# Mutating a minibinder against a DUF306 protein

Our target was a DUF306 domain-containing protein from Betaproteobacteria.

Target sequence: MKTLIPTLMTAIILTACTSPAEKPQQSEPVTSSEKPSGPRQASTSALAAKWFVVSFDKFTEKDLAGRTAFLDLTKMPKAHGKMGCNHLMLQAKEVGSGKIDFGPIATSMMLCEDMKLEEAFLNMRSVWNYRFDGDDLILEQNGKTMRLRREP

Starting minibinder: GADEYLKEYFKFLFDKARKIAKKHPELKDLMDRFIRALKRVEKKLKKLPEEKKKKYVRLFKRRHNRNYFVPDENDSIELLKFQVLAYEILDEAL

Predicted structure:
Amino acid sequence: MKTLIPTLMTAIILTACTSPAEKPQQSEPVTSSEKPSGPRQASTSALAAKWFVVSFDKFTEKDLAGRTAFLDLTKMPKAHGKMGCNHLMLQAKEVGSGKIDFGPIATSMMLCEDMKLEEAFLNMRSVWNYRFDGDDLILEQNGKTMRLRREP
Amino acid sequence: GADEYLKEYFKFLFDKARKIAKKHPELKDLMDRFIRALKRVEKKLKKLPEEKKKKYVRLFKRRHNRNYFVPDENDSIELLKFQVLAYEILDEAL
Repeated sequence: MKTLIPTLMTAIILTACTSPAEKPQQSEPVTSSEKPSGPRQASTSALAAKWFVVSFDKFTEKDLAGRTAFLDLTKMPKAHGKMGCNHLMLQAKEVGSGKIDFGPIATSMMLCEDMKLEEAFLNMRSVWNYRFDGDDLILEQNGKTMRLRREP
Repeated sequence: GADEYLKEYFKFLFDKARKIAKKHPELKDLMDRFIRALKRVEKKLKKLPEEKKKKYVRLFKRRHNRNYFVPDENDSIELLKFQVLAYEILDEAL
């Protein structure tokens, strides 16, 4: 009797997750492809480093001073990071030419004084275009750019 | 309100964790650990001042709507462990 419907409260939760669309993260399929894969690819990828965020969209380098913001891609396709507050668990899969898919992102659940950077990042879709600019990694999607610098 | 949302949110997580533990005995210890953390967190959240409680409710709604994962029997053991740790970390922070 109380089975399906309990999901009514789940319905509230469902409503909360109505943004299903955003679930664009189902991009797991993403794996388009052909990756080269294999360990050698992963171990030799120029992406496989720890990257500190220098700037992201409207967050300038000055805005990020003093914050802990990074993506650790050293163990691709497994990845983790922070965008100023919570721990993030994610993936890092190269898909297609010049694209990286971060997939679904799990986070810890702390409440920090300023969470705008974290929210801005989590609001992005999972697949980004990437390129290198000297020692920097540039990620871009939908007109928004993140510049990251390799850990020395 | 905030209290009602938190009650229903945590009940949903408890029910998922118990279902996983029942169906997969090898995950029972991890799910029992999860349930203990959830109970401590729920109790502490309900005691917060109303404005801070509302901020947590907004955070939980945002994460549920976006990339947050409810535990699932098909999740990797790493993801399940991360979810447990996330609530244990929150318990310590509260």

All structures and binding effects were computed in silico, not measured.

## p.His64Tyr and p.Arg66Val

With p.His64Tyr and p.Arg66Val, predicted binding was essentially unchanged. The binder's His64 had contacted target Ile13 and Cys17, while Arg66 had hydrogen-bonded to target Asn123. The pose shifted and these contacts disappeared, suggesting they were dispensable. The starting design remained our reference.

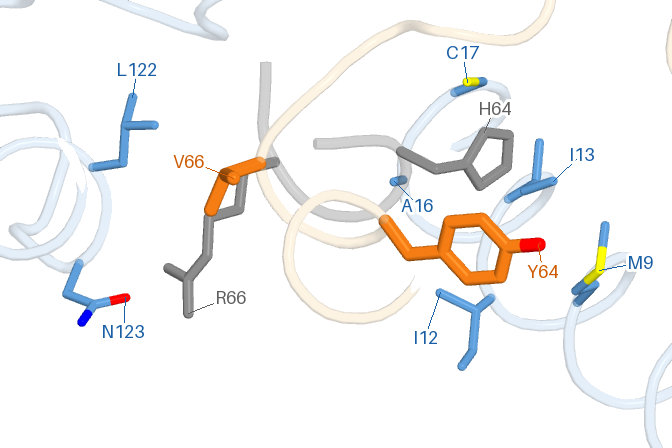
Mutations p.His64Tyr and p.Arg66Val (old side chains gray, new orange) with target residues including Ile13, Cys17 and Asn123 (blue). In every panel, a dashed line is a polar contact in that particular model; only those that persist from model to model count as bonds in the text.

## p.His64Phe and p.Phe82Glu

Combining p.His64Phe with p.Phe82Glu made the modelled interaction much weaker. On helix 4, Phe82 had packed against target His87, Met89, Ala106 and Thr107; glutamate kept only Met89. Phe64 lost its contacts too, but Tyr64 had done so harmlessly, so the likelier culprit was a charge replacing the ring on this largely nonpolar patch.

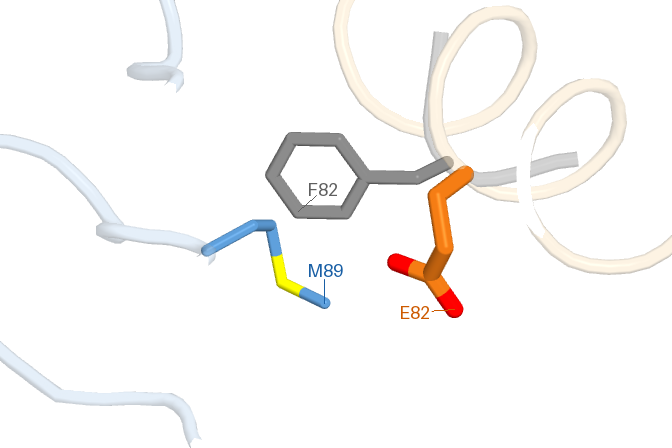
Mutation p.Phe82Glu with target Met89.

## p.Asn65Glu and p.Glu78Asp

Predicted binding improved with p.Asn65Glu and p.Glu78Asp. Loop position 65 barely reached the target either way, and the shorter Asp78 kept the salt bridge to the target's Lys78. As the pose shifted, binder Phe82 added target Leu88, perhaps seating helix 4 more snugly. Neither mutation could be credited alone, and both entered the new reference.

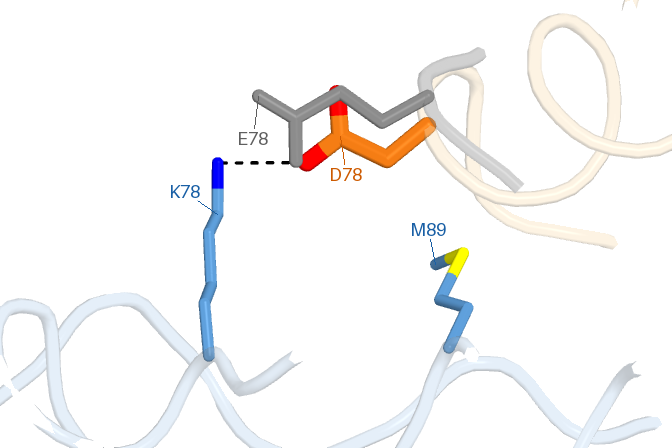
Mutation p.Glu78Asp with target Lys78 and Met89.

## p.Phe60Leu and p.Asn74Val

The p.Phe60Leu, p.Asn74Val mutant was predicted to bind worse. Helix 3's Phe60 had rested on target Met109, which the smaller leucine only grazed, and loop position 74 lost a faint contact with target Cys17. Aromatic rings pair well with methionine, so that packing may have outweighed the polar contacts gained elsewhere.

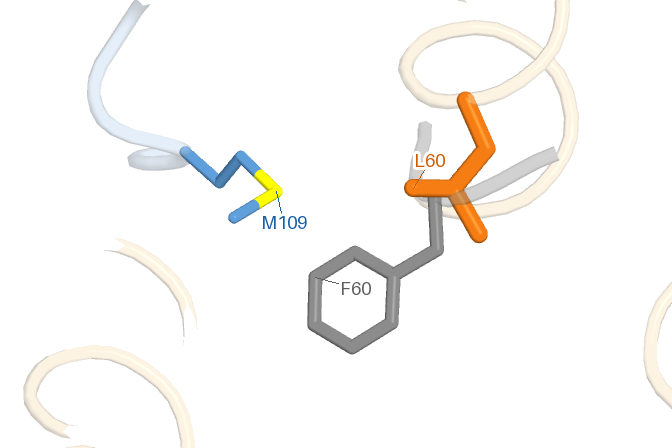
Mutation p.Phe60Leu with target Met109.

## p.Tyr9Phe, p.Tyr56Val and p.Asn67Met

Together, p.Tyr9Phe, p.Tyr56Val and p.Asn67Met gave a large predicted loss. Position 9 lost only a marginal contact, but valine on helix 3 hardly reached target Leu111, where Tyr56 had packed. Met67 traded a hydrogen bond to target Ile12's backbone for packing on target Thr107 and Leu122. Either of these last two changes could have been costly.

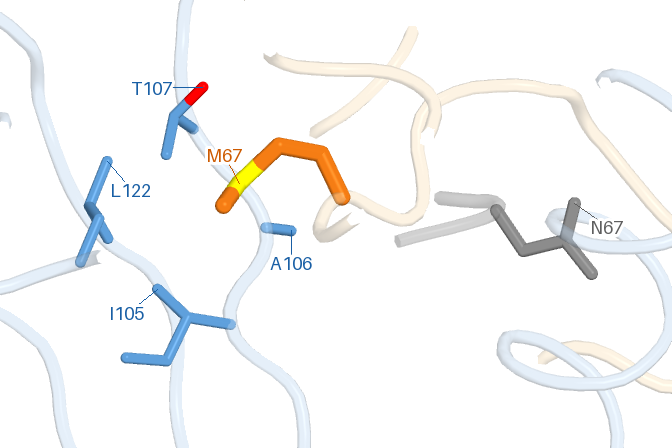
Mutation p.Asn67Met with target Thr107 and Leu122.

## p.Tyr56Trp, p.Arg58Phe and p.Leu79Tyr

With p.Tyr56Trp, p.Arg58Phe and p.Leu79Tyr, we got a design expected to be a far weaker binder. Trp56 spread from target Leu111 onto Met109 and Met110, while position 58 stayed out of contact. Tyr79 exchanged target Met89 for Ala106, and binder Phe82 lost target Leu88. The added bulk may have unseated helix 4.

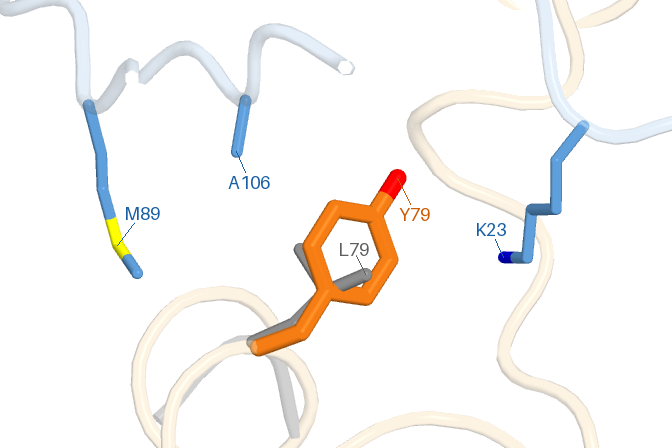
Mutation p.Leu79Tyr with target Lys23, Met89 and Ala106.

## p.Arg58Phe and p.Val70Tyr

Pairing p.Arg58Phe with p.Val70Tyr left predicted binding about the same, and we kept the reference. Position 58 again made no lasting contact, and Tyr70 gave up valine's packing on target Ile13. This suggested that Phe58 had not driven the previous loss.

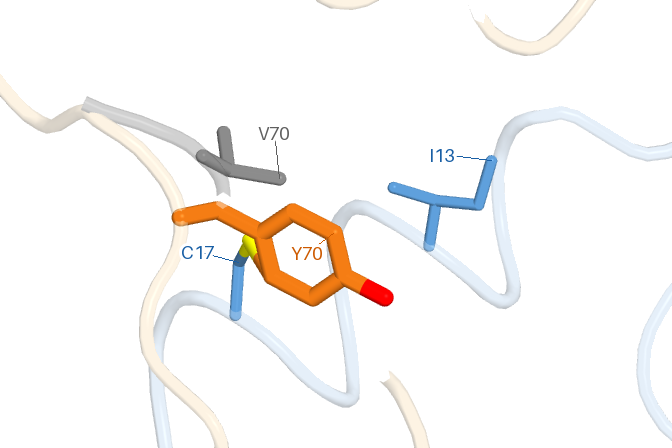
Mutation p.Val70Tyr with target Ile13 and Cys17.

## p.Leu59Ala, p.Glu65Ser and p.Phe69Leu

The modelled interaction weakened sharply with p.Leu59Ala, p.Glu65Ser and p.Phe69Leu. Helix 3's Leu59 had covered target Met109 and Leu111, whereas alanine merely brushed Leu111. Ser65 lost a faint contact, and Leu69 still packed on target Met109. Reduced hydrophobic coverage was a plausible cause, though no mutation was isolated.

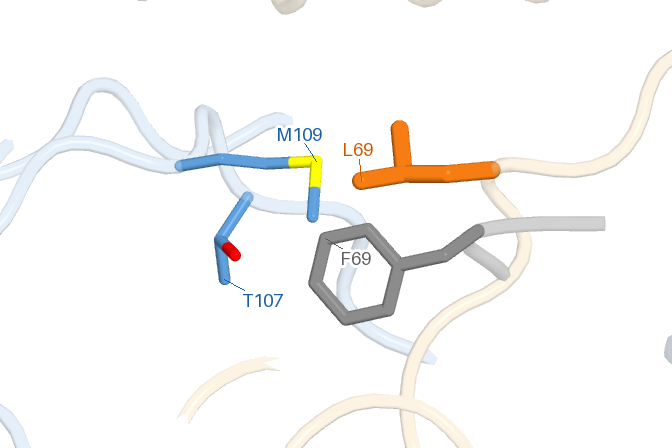
Mutation p.Phe69Leu with target Thr107 and Met109.

## p.Glu8Lys, p.Phe12Pro and p.Lys16Arg

The helix 1 mutations p.Glu8Lys, p.Phe12Pro and p.Lys16Arg brought a predicted gain. None of the new residues held a target contact, and Phe12's packing on target Ile5 vanished. Yet the pose shifted: binder Phe69 left target Met109 for Lys23 and Ala106, and binder Val70's backbone hydrogen-bonded to that lysine. Proline disrupts helices, so the effect may have been indirect. All three entered the new reference.

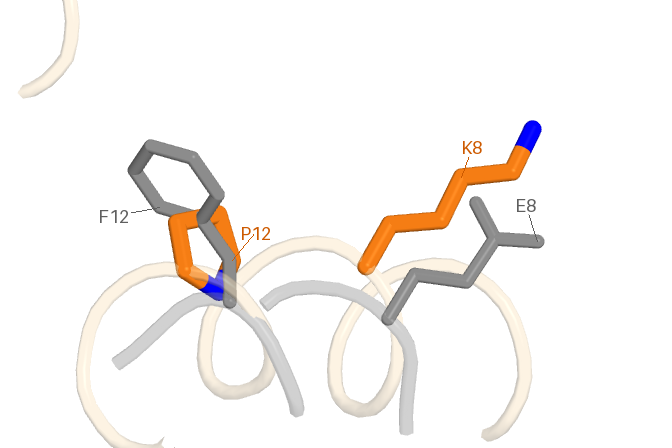
Mutations p.Phe12Pro and p.Glu8Lys, with no target residue close enough to draw.

## p.Tyr56Trp and p.Leu79Tyr

On this reference, p.Tyr56Trp with p.Leu79Tyr reduced predicted binding. Trp56 added target Met110. Tyr79 kept target Met89 and reached Ala106 and the Pro104 backbone, but abandoned Lys23 and Pro24. Binder Phe69 and Val70 also released target Lys23. Once again, bigger rings made new contacts, apparently at the expense of existing ones.

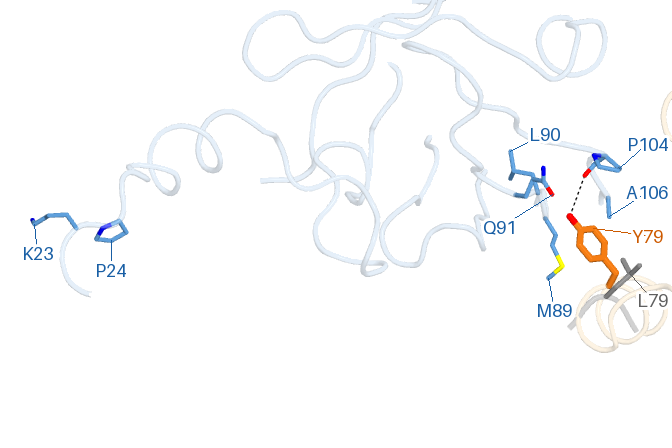
Mutation p.Leu79Tyr with target Lys23, Pro24, Met89, Pro104 and Ala106.

## p.Lys55Arg, p.His64Tyr and p.Phe69Lys

The mutant carrying p.Lys55Arg, p.His64Tyr and p.Phe69Lys was expected to be a weaker binder. Arg55 preserved packing on target Leu111, and position 64 had no steady partner either way. Phe69, however, had nestled among target Ala21 through Pro24, Ile105 and Ala106. Lysine held none of these, probably being too flexible and polar to replace the ring.

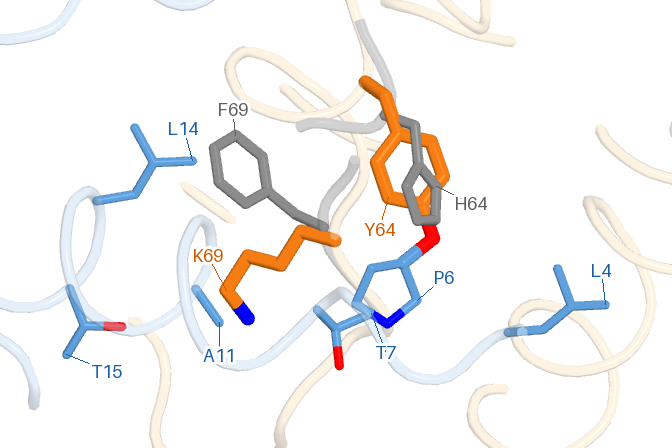
Mutations p.Phe69Lys and p.His64Tyr with target residues including Leu4, Pro6 and Leu14.

## p.Lys55Arg, p.Arg63Met and p.Arg66Val

A large predicted loss followed p.Lys55Arg, p.Arg63Met and p.Arg66Val. Position 55 still packed on target Leu111. Helix 3's Arg63 had hydrogen-bonded to target Thr107, formed a salt bridge with Glu118 and lain against Met109; uncharged methionine retained only the packing. Val66 packed on target Leu122 instead of hydrogen-bonding to its backbone. The missing polar contacts probably mattered.

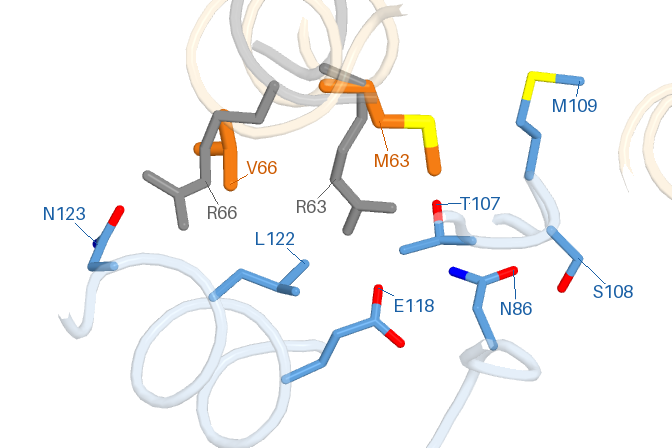
Mutations p.Arg63Met and p.Arg66Val with target Thr107, Met109, Glu118 and Leu122.

## p.Asn67Ala and p.Phe69Ala

Trimming the loop with p.Asn67Ala and p.Phe69Ala weakened the modelled interaction. Asn67 had hydrogen-bonded to target Ile105's backbone and packed on Thr107; alanine scarcely reached either. Ala69 lost all of the ring's contacts, and binder Val70 and Asp75 let go of target Lys23. The loop seemed to depend on at least one of these side chains.

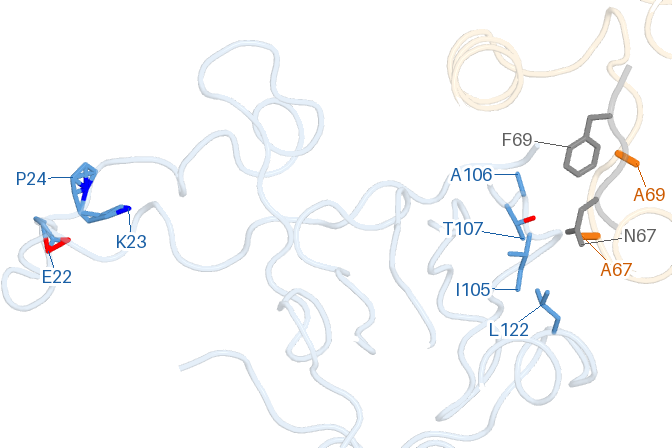
Mutations p.Phe69Ala and p.Asn67Ala with target Lys23, Pro24, Ile105 and Thr107.

## p.Tyr56Trp and p.Arg63Met

The p.Tyr56Trp, p.Arg63Met mutant was predicted to bind far worse. Trp56 added target Met109 to its Leu111 contact, but Met63 again lacked the bonds to target Thr107 and Glu118. Extra hydrophobic packing apparently could not replace them.

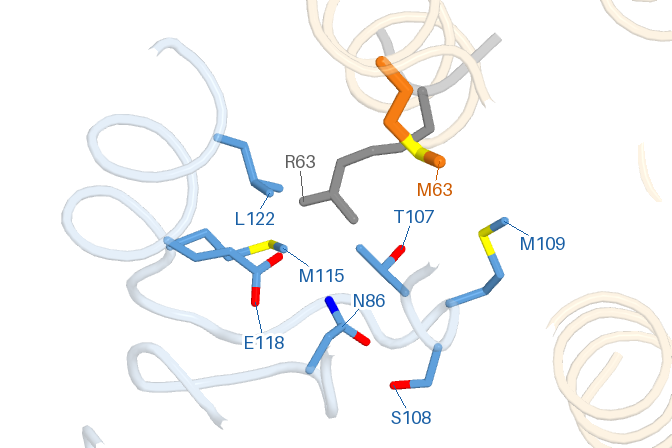
Mutation p.Arg63Met with target Thr107, Met109 and Glu118.

## p.Arg63Met and p.Val70Tyr

Predicted binding fell steeply with p.Arg63Met and p.Val70Tyr. Met63 kept only target Met109, and position 70 lost its backbone bond to target Lys23. Tyr70 had been tolerated on an earlier reference, whereas every Met63 mutant suffered a large predicted loss. That implicated the arginine, although it was never mutated alone.

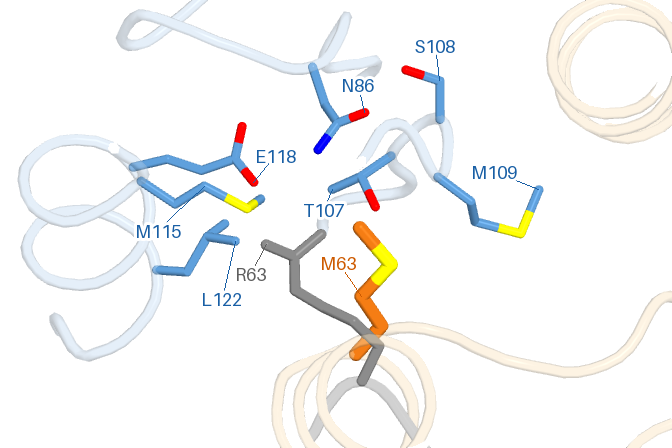
Mutation p.Arg63Met beside target Thr107, Met109, Met115 and Glu118.

## The resulting design

The best design carried p.Glu8Lys, p.Phe12Pro, p.Lys16Arg, p.Asn65Glu and p.Glu78Asp. It was predicted to bind far better than the start, with a confidently modelled interface.

Final sequence: GADEYLKKYFKPLFDRARKIAKKHPELKDLMDRFIRALKRVEKKLKKLPEEKKKKYVRLFKRRHERNYFVPDENDSIDLLKFQVLAYEILDEAL

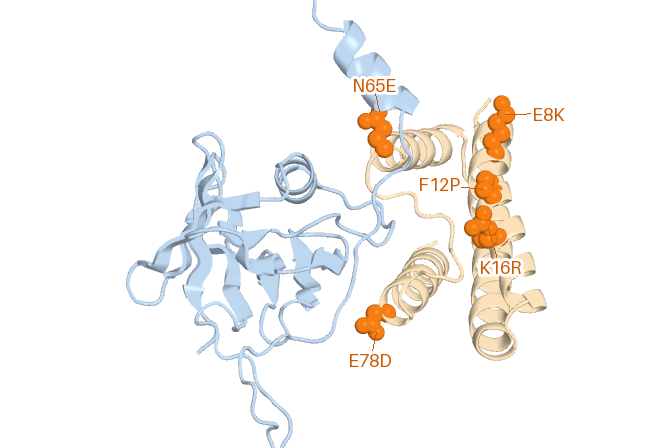
The final complex, with the target pale blue, the binder pale orange and the mutated side chains as orange spheres.

## What this target wants

So what did the predictions favor? On binder helix 3, they favored Arg63, bridging target Thr107 and Glu118, beside substantial hydrophobic side chains: Tyr56 and Leu59 on target Leu111, and Phe60 on target Met109.

In the binder's loop, they favored a hydrogen-bonding Asn67 against target Ile105's backbone and an aromatic Phe69 between the target's Ala21–Pro24 and Ile105–Ala106 stretches. On helix 4, they favored Phe82 on the patch around target Met89, a medium-sized Leu79 beside it, and an acidic residue at 78 facing the target's Lys78. Binder positions 58 and 64 appeared permissive.

Since the mutations came in groups, these preferences are inferences. The predictions argued against removing the charge at binder position 63, adding one at 69 or 82, shrinking the hydrophobic residues on helix 3, or enlarging 56 and 79 together.